Biochemist: Our target is a bacterial DUF1064 domain-containing protein, and the binder is a nanobody. Numbering simply counts along each chain as shown.
Target sequence: MIALKPSMRMRALGRLKQGERNKTEIAYEDDVLKPAMQAGEVLWYAFEPWKIRIGKNCFYTPDYAVLSRNGQLECHEVKGHPRIFMDDAKVKVRAASAVMPFRFLVAFPIPKNEGGGWRTVEY
Starting nanobody sequence: QVQLVESGGGLVQAGGSLRLSCAASGITVSSYSTAWYRQDPGKQRALVARIDYYAELEYDDSVKGRFTISRDNAKNTVHLQMNSLKPEDTAVYYCNALRWSTYSAYWGQGTQVTVSS

Folding the sequences together gives this model.
């Protein structure tokens, strides 16, 4: 008999397509989302489960969709550096935030020589 | 700057004890879910023990009854008392602090625990 862990079960149930994660997305999932699910503070998450229409023929695919313990749907975008986010993706996140009633969070790794970890900015 | 600094690791004989400490600066540990994770070479970090900001406790089954997590709010530290150590407890141990509302997550640099038979 194989007992499924909640995180494995929820990932399998929440995946709408099989996209590959980059190293930064894998790290965010491992450092933040998996611990949050294990603690019961995230009920479900999925990698790229949907596209959000943000205008005529304009779509935004968040890196993660997340359901928090309090029932809030959230979209998390993962970026390797703040400068990278300030270019292209920021416009799409702001546009999506303007049309959807979700929390939109962008997560950045903190450099190891500054203590490591992750911080977020909400839009 | 948030910083988590682990200490208290080292080499110990099987059956012995160690006490790991995690000194936090830049955050108040009682406002976070705080935990100890272990990492074996080539593997993902695995939860060992957690104390959340409601002070509820969670332990991996392999350490129940042997390890105790605690939080000292006055000193802003988190501890892992490790008793009855076994060679399979050998790993790098990491302190973690995670705040759910903001998804802020901090990890220490790790401290090596080695248990000799």
Every verdict on binding here comes from a computed score of a predicted interface, and the structures are computed too; nothing has been measured. The first mutation is R50K, in CDR2. What is its impact on the binding strength of this binder?

Structural biologist: Binding strength is predicted to increase, so K50 is carried forward. In the starting model, R50 only rests against the target's A39. K50 keeps that contact, adds a hydrogen bond to the backbone of A39 and forms a salt bridge with the target's E41. Both side chains are positive, so charge alone can't be the reason; more likely, lysine's size and shape suit this spot better. One drawback is that K50 sits near R69 of the target, another positive charge.

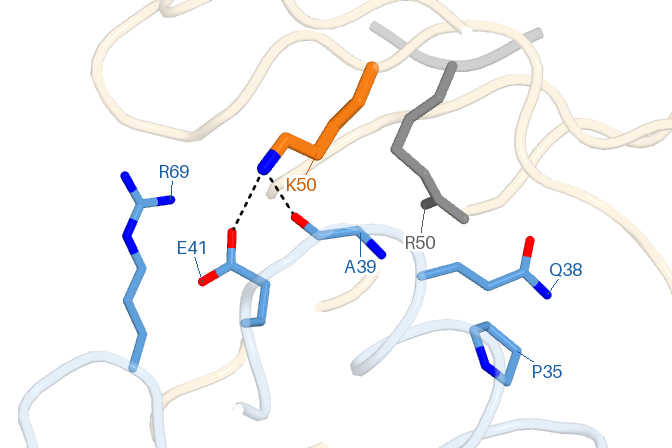
Close-up of R50K, with the old side chain in gray, the new one in orange and target residues P35, Q38, A39, E41 and R69 in blue. Dashes in these pictures mark polar contacts in a single prediction; the discussion ignores those that don't recur across predictions.

Biochemist: Next come two CDR3 mutations together, S101A and Y103F. How would you classify their effect on interface affinity: enhancing, neutral or detrimental?

Structural biologist: Detrimental, by a wide margin in the prediction, so the reference stays as it was. In the reference, the backbone of S101 hydrogen-bonds to the target's R103. Y103 is surrounded by V32, V42, E74, H76 and L105 of the target, and it also hydrogen-bonds to E74. The model can't place the double mutant with confidence, so its new contacts can't be read. Phenylalanine keeps the ring but lacks the hydroxyl, which may cost the E74 bond. Still, this round can't separate the two mutations.

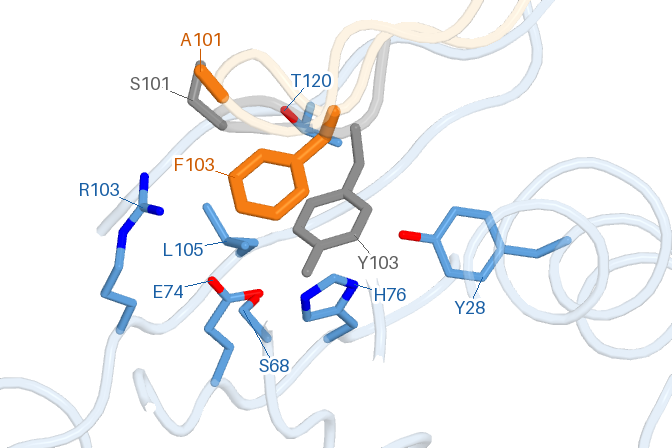
Close-up of S101A and Y103F, with target residues Y28, S68, E74, H76, R103, L105 and T120.

Biochemist: S104T, also in CDR3. What's its effect on binding to the target?

Structural biologist: Neutral, as far as the prediction can tell, and the reference keeps S104. Serine only grazes the target's W118 and R119, and threonine does the same. The two side chains are both small and polar, so a similar result is unsurprising at a position with so little contact.

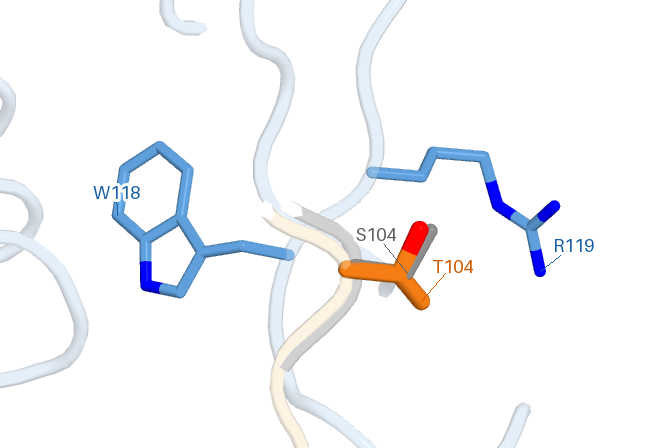
Close-up of S104T beside target residues W118 and R119.

Biochemist: Back to CDR2 for D52E and E56T. Does this pair make the nanobody a better binder?

Structural biologist: No, a worse one, according to the prediction, and neither mutation is kept. The contacts don't explain why. D52 sits near the target's E41, negative beside negative, and E52 is in the same position. Residue 56 has no steady contact with the target before or after. The pair does remove one negative charge from the binder, but nothing in the model ties the loss to that, or to one mutation over the other.

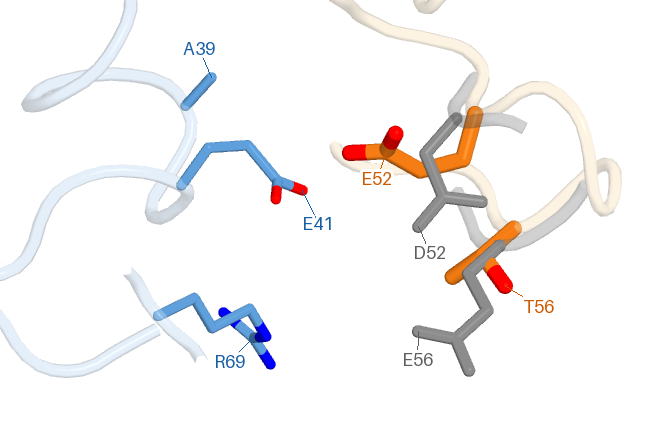
Close-up of D52E and E56T, with target residues A39, E41 and R69.

Biochemist: T102N and Y106L, both in CDR3. What do they do to binding?

Structural biologist: Nothing notable; predicted binding holds steady, and the reference is unchanged. Residue 102 hydrogen-bonds to the target's T120 through its own backbone, and that bond survives the switch to asparagine. Y106 lies against I110 of the target, whereas L106 lightly touches G115 and G116 instead. Leucine is still hydrophobic, which may be why the change is tolerated.

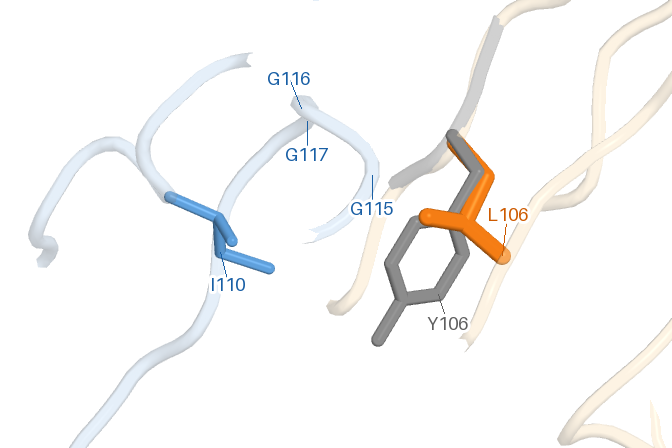
Close-up of Y106L, with target residues I110, G115, G116 and G117.

Biochemist: I'd like to know how the K50Y and Y106P variant compares with the reference in its affinity for the target.

Structural biologist: It falls far short of the reference in the prediction, and K50 and Y106 both stay. K50 supplies the salt bridge to E41 and the hydrogen bond to the backbone of A39, while Y106 covers I110. The variant has no trustworthy pose. Tyrosine carries no positive charge to offer E41, a likely part of the problem, but proline arrived at the same time and may share the blame.

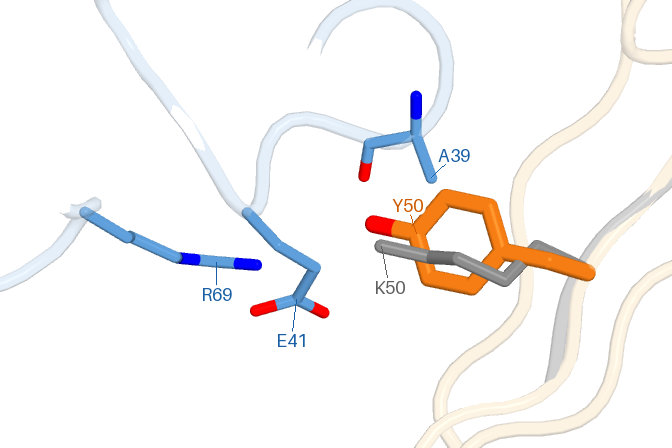
Close-up of K50Y, laid onto the earlier design's pose, with target residues A39, E41 and R69.

Biochemist: Y103L, on its own this time. What is the impact on binding strength?

Structural biologist: Binding strength is predicted to decrease sharply, and Y103 remains. This is a clean test of the position. Leucine is hydrophobic, as V32, V42 and L105 of the target are, but it has no ring and no polar group to bond with E74. The model loses confidence in the whole pose, so the likely lesson is that greasiness alone isn't enough here.

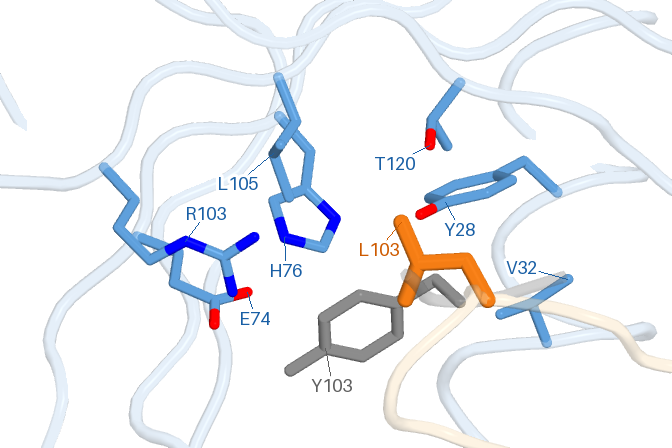
Close-up of Y103L, with target residues Y28, V32, E74, H76, R103, L105 and T120.

Biochemist: Y103N with Y106H. Enhancing, neutral or detrimental for interface affinity?

Structural biologist: Detrimental, and again the predicted drop is large. The reference is kept. Asparagine is polar but small, so it probably can't fill the space that Y103 occupies among V32, V42, E74, H76 and L105. Y106 also gives up its place against I110 to a histidine. With no reliable pose for the variant, the share due to each mutation is unknown.

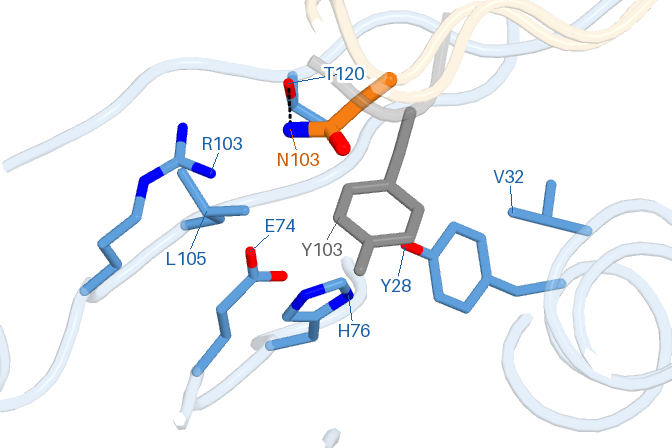
Close-up of Y103N, with target residues Y28, V32, E74, H76, R103, L105 and T120.

Biochemist: Y103N again, now paired with L98K in CDR3. The effect on binding?

Structural biologist: Negative, strongly so in the prediction, and neither mutation is adopted. L98 rests on the target's A36, a small nonpolar residue. Lysine would bring a charge there, which looks like a poor match. But Y103N is present as well, and the pose can't be trusted, so L98K can't be judged alone.

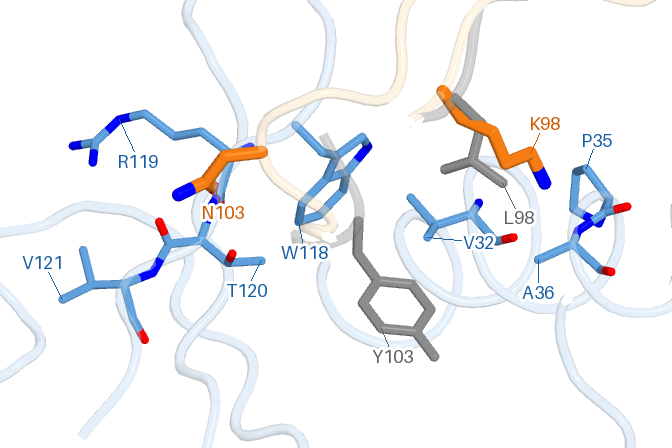
Close-up of L98K and Y103N, laid onto the earlier design's pose, with target residues V32, P35, A36, W118, R119, T120 and V121.

Biochemist: A105G, in CDR3. Does it make this binder a better binder?

Structural biologist: No, a worse one is predicted, and A105 stays. The main contact looks intact: the backbone of residue 105 hydrogen-bonds to the backbone of the target's W118 with either residue. What disappears is alanine's small methyl group, so that bit of bulk may matter, though the listed contacts don't show how.

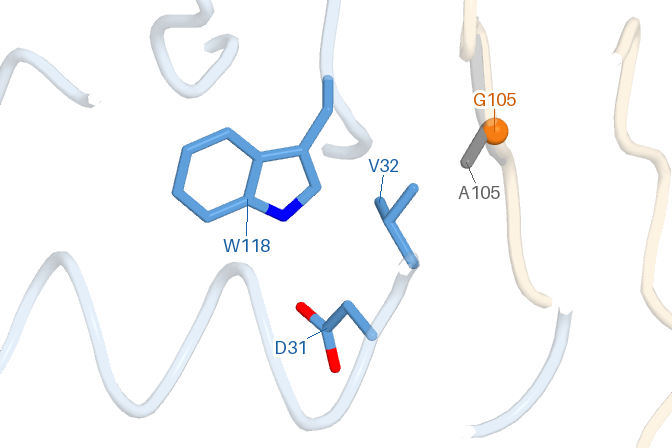
Close-up of A105G, with target residues D31, V32 and W118.

Biochemist: The same position with a much larger side chain: A105Q. What does it do to binding?

Structural biologist: It weakens binding in the prediction, so alanine is retained. Counting new contacts would mislead you here. Q105 keeps the backbone bond to W118 and adds a hydrogen bond to the backbone of D31, and the binder's W100 now reaches P35, A36 and A39. But the whole pose shifts. Y37 loses both its hydrogen bond to the backbone of P35 and its packing there, and Q1 comes away from E114. The longer side chain probably forces that trade.

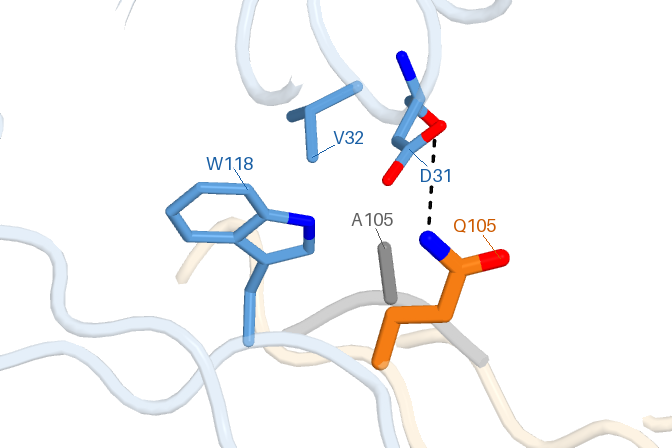
Close-up of A105Q, with target residues D31, V32 and W118.

Biochemist: K50R together with A105S. How does this variant compare with the reference in its affinity for the target?

Structural biologist: It's predicted to fall far short of the reference, which keeps K50 and A105. K50R restores the starting residue and puts at risk lysine's salt bridge to E41 and its bond to the backbone of A39. Yet the starting design, with R50, had a readable interface, and this variant doesn't. Serine at 105, or the combination, may therefore add to the loss, but the round can't settle it.

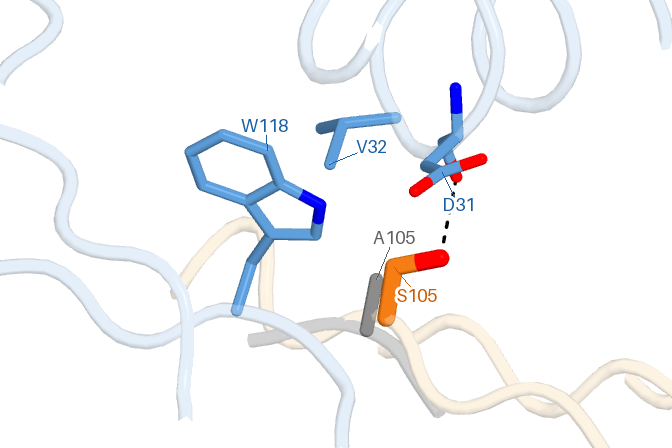
Close-up of A105S, with target residues D31, V32 and W118.

Biochemist: T102R and Y106T, both in CDR3. What is their impact on binding strength?

Structural biologist: Binding strength is predicted to decrease by a large amount, and the reference is unchanged. Threonine is smaller than tyrosine and has no ring, so it probably covers I110 poorly. Arginine at 102 is a big, charged replacement next to T120. The model finds no dependable pose, and the two effects are tangled together.

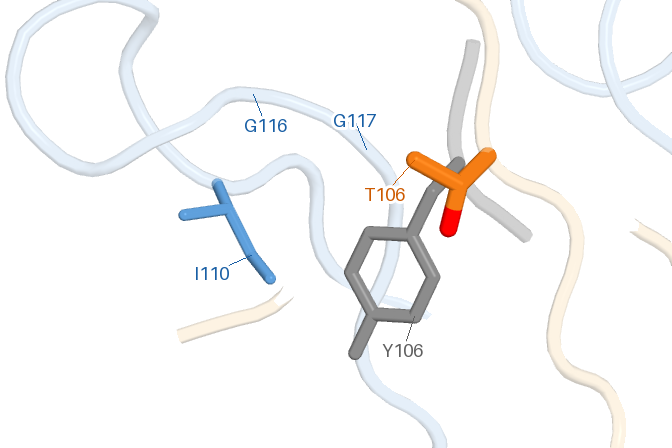
Close-up of Y106T, with target residues I110, G116 and G117.

Biochemist: Then T102R by itself. Is it enhancing, neutral or detrimental to affinity?

Structural biologist: Detrimental in the prediction, though less severely than when it came with Y106T. T102 stays. The backbone bond to T120 persists, D52 gains a salt bridge with the target's R69, and A105 gains contact with V32. On contacts alone you'd expect no loss, so they don't explain the result. The comparison does suggest that Y106T carried a cost of its own.

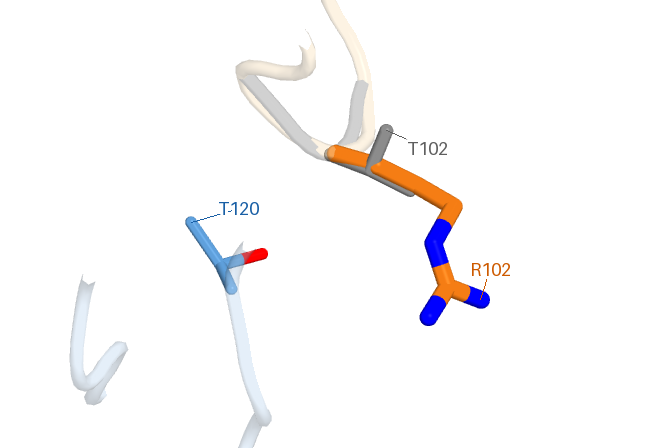
Close-up of T102R beside target residue T120.

Biochemist: L98Q with Y106F. What's the effect on binding?

Structural biologist: Negative, and heavily so by prediction; both original residues stay. Glutamine is polar where L98 meets the nonpolar A36, which is a plausible weakness. Phenylalanine keeps the ring of Y106 and loses only its hydroxyl. That makes L98Q the easier suspect, but without a reliable pose or a single-mutation test, it's no more than that.

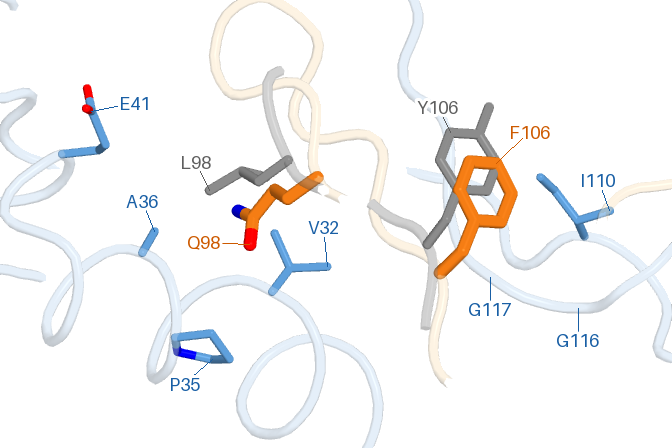
Close-up of L98Q and Y106F, with target residues V32, P35, A36, E41, I110, G116 and G117.

Biochemist: S101L and Y103K. Do they make the nanobody a better binder?

Structural biologist: No, a far worse one in the prediction, and the reference holds. Lysine could in principle attract the negative E74, but it has no aromatic ring to set among V32, V42 and L105. S101L changes the neighbor whose backbone bonds to R103, so part of the loss may belong there. The pose is too uncertain to say.

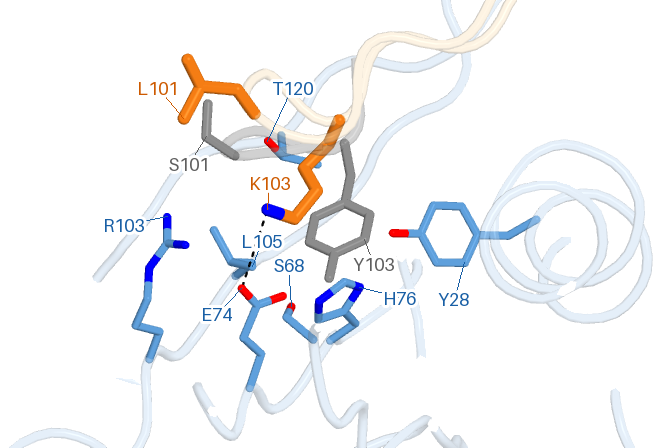
Close-up of S101L and Y103K, with target residues Y28, S68, E74, H76, R103, L105 and T120.

Biochemist: E58K in CDR2 and L98M in CDR3. What do they do to binding?

Structural biologist: They strengthen it, according to the prediction, and both are carried forward. E58 only skims Q38 and A39, while K58 hydrogen-bonds to the backbone of Q38. At 98, leucine's contact with A36 gives way to methionine's contact with V32. Methionine is still nonpolar, so it should suit that surface. The gain belongs to the pair, since neither mutation was tried alone.

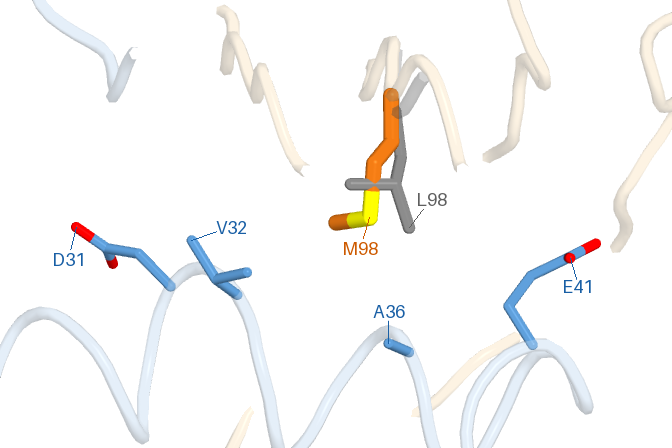
Close-up of L98M, with target residues D31, V32, A36 and E41.

Biochemist: With K58 and M98 in the reference, W100S and S104A follow in CDR3. How does this variant compare in its affinity for the target?

Structural biologist: It outperforms the reference in the prediction, so S100 and A104 are now carried forward. W100 was packed against E41, and S100 barely meets it. A104 still touches W118 only lightly. Meanwhile, M98 gains contact with A36. Removing the bulky tryptophan may give methionine room to do that, but the two mutations weren't separated.

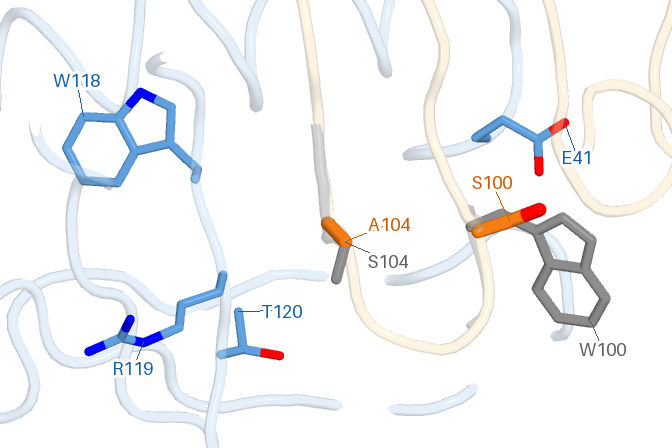
Close-up of W100S and S104A, with target residues E41, W118, R119 and T120.

Biochemist: S100I and Y103H. What is the impact on binding strength?

Structural biologist: Binding strength is predicted to decrease, and S100 and Y103 stay. I100 does pack on E41, and S33 gains a hydrogen bond to E41. H103 keeps its bond to E74 and its contact with H76, but loses V32, V42 and L105, while Q44 loses its contact with K34. Histidine's smaller, more polar ring probably serves that nonpolar surface less well, though S100I may contribute.

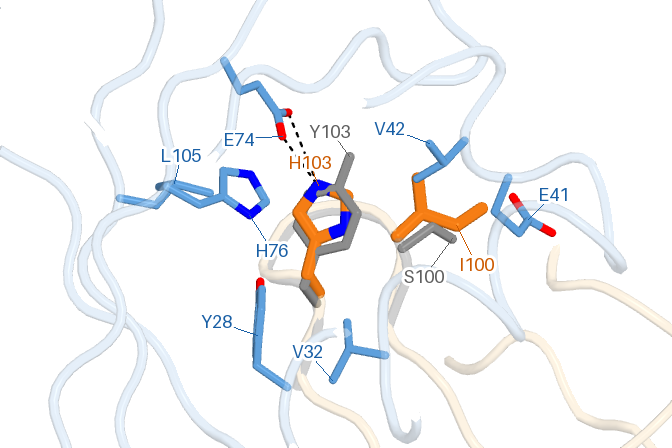
Close-up of S100I and Y103H, with target residues Y28, V32, E41, V42, E74, H76 and L105.

Biochemist: That completes the rounds. Which design stands as the best?

Structural biologist: The one carrying R50K, E58K, L98M, W100S and S104A. It's predicted to bind far better than the starting design, and its modelled interface is confident.
Best design sequence: QVQLVESGGGLVQAGGSLRLSCAASGITVSSYSTAWYRQDPGKQRALVAKIDYYAELKYDDSVKGRFTISRDNAKNTVHLQMNSLKPEDTAVYYCNAMRSSTYAAYWGQGTQVTVSS

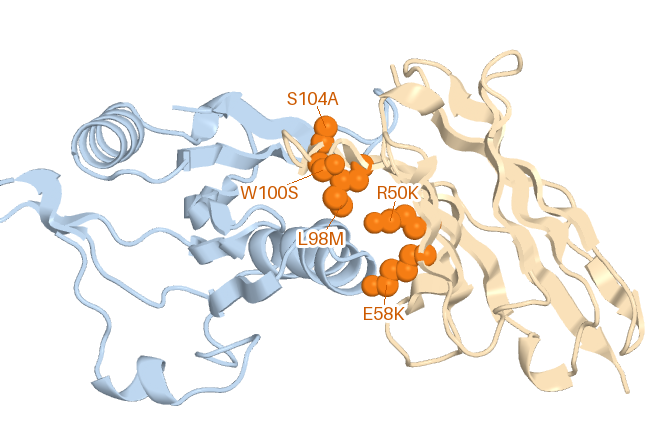
The whole final complex, with the target in pale blue, the binder in pale orange and the side chains that differ from the start as orange spheres.

Biochemist: So what does this target want from a binder?

Structural biologist: Above all, the predictions favor tyrosine at 103. It offers an aromatic ring to V32, V42, H76 and L105 and a hydrogen bond to E74. Leucine alone fails badly, and phenylalanine, asparagine, lysine and histidine all appear in losing pairs. Neither grease nor polarity seems to be enough by itself.

At 50, they favor lysine, which pairs with E41 and bonds to the backbone of A39. Lysine at 58 looks useful for reaching the backbone of Q38, though it was tested only alongside L98M. In the best model, D52 and E56 both form salt bridges with the target's R69, a good reason to leave those acids alone.

At 98, a nonpolar side chain facing A36 and V32 looks best. Methionine came with a gain, while lysine and glutamine came with heavy losses, always in company. At 105, keep alanine: glycine and glutamine each weaken predicted binding, even with the backbone bond to W118 in place. At 102, the bond to T120 comes from the backbone, yet arginine still hurts; asparagine seems tolerable. S101 also bonds through its backbone, to R103, but its side chain was never tested alone.

At 106, tyrosine against I110 is the safe choice, and leucine looks acceptable. Threonine probably costs something, while proline, histidine and phenylalanine remain unresolved. At 100, a small serine seems to serve better than tryptophan or isoleucine, again judging from pairs. Position 104 matters little.

The framework helps too: R45 pairs with D31, while Y37 and W107 pack on P35. None of these was mutated, so their importance is inferred from contacts alone. What the predictions advise against is emptying the site around Y103, putting polar or charged groups at 98, and trading a settled pose for a few extra contacts.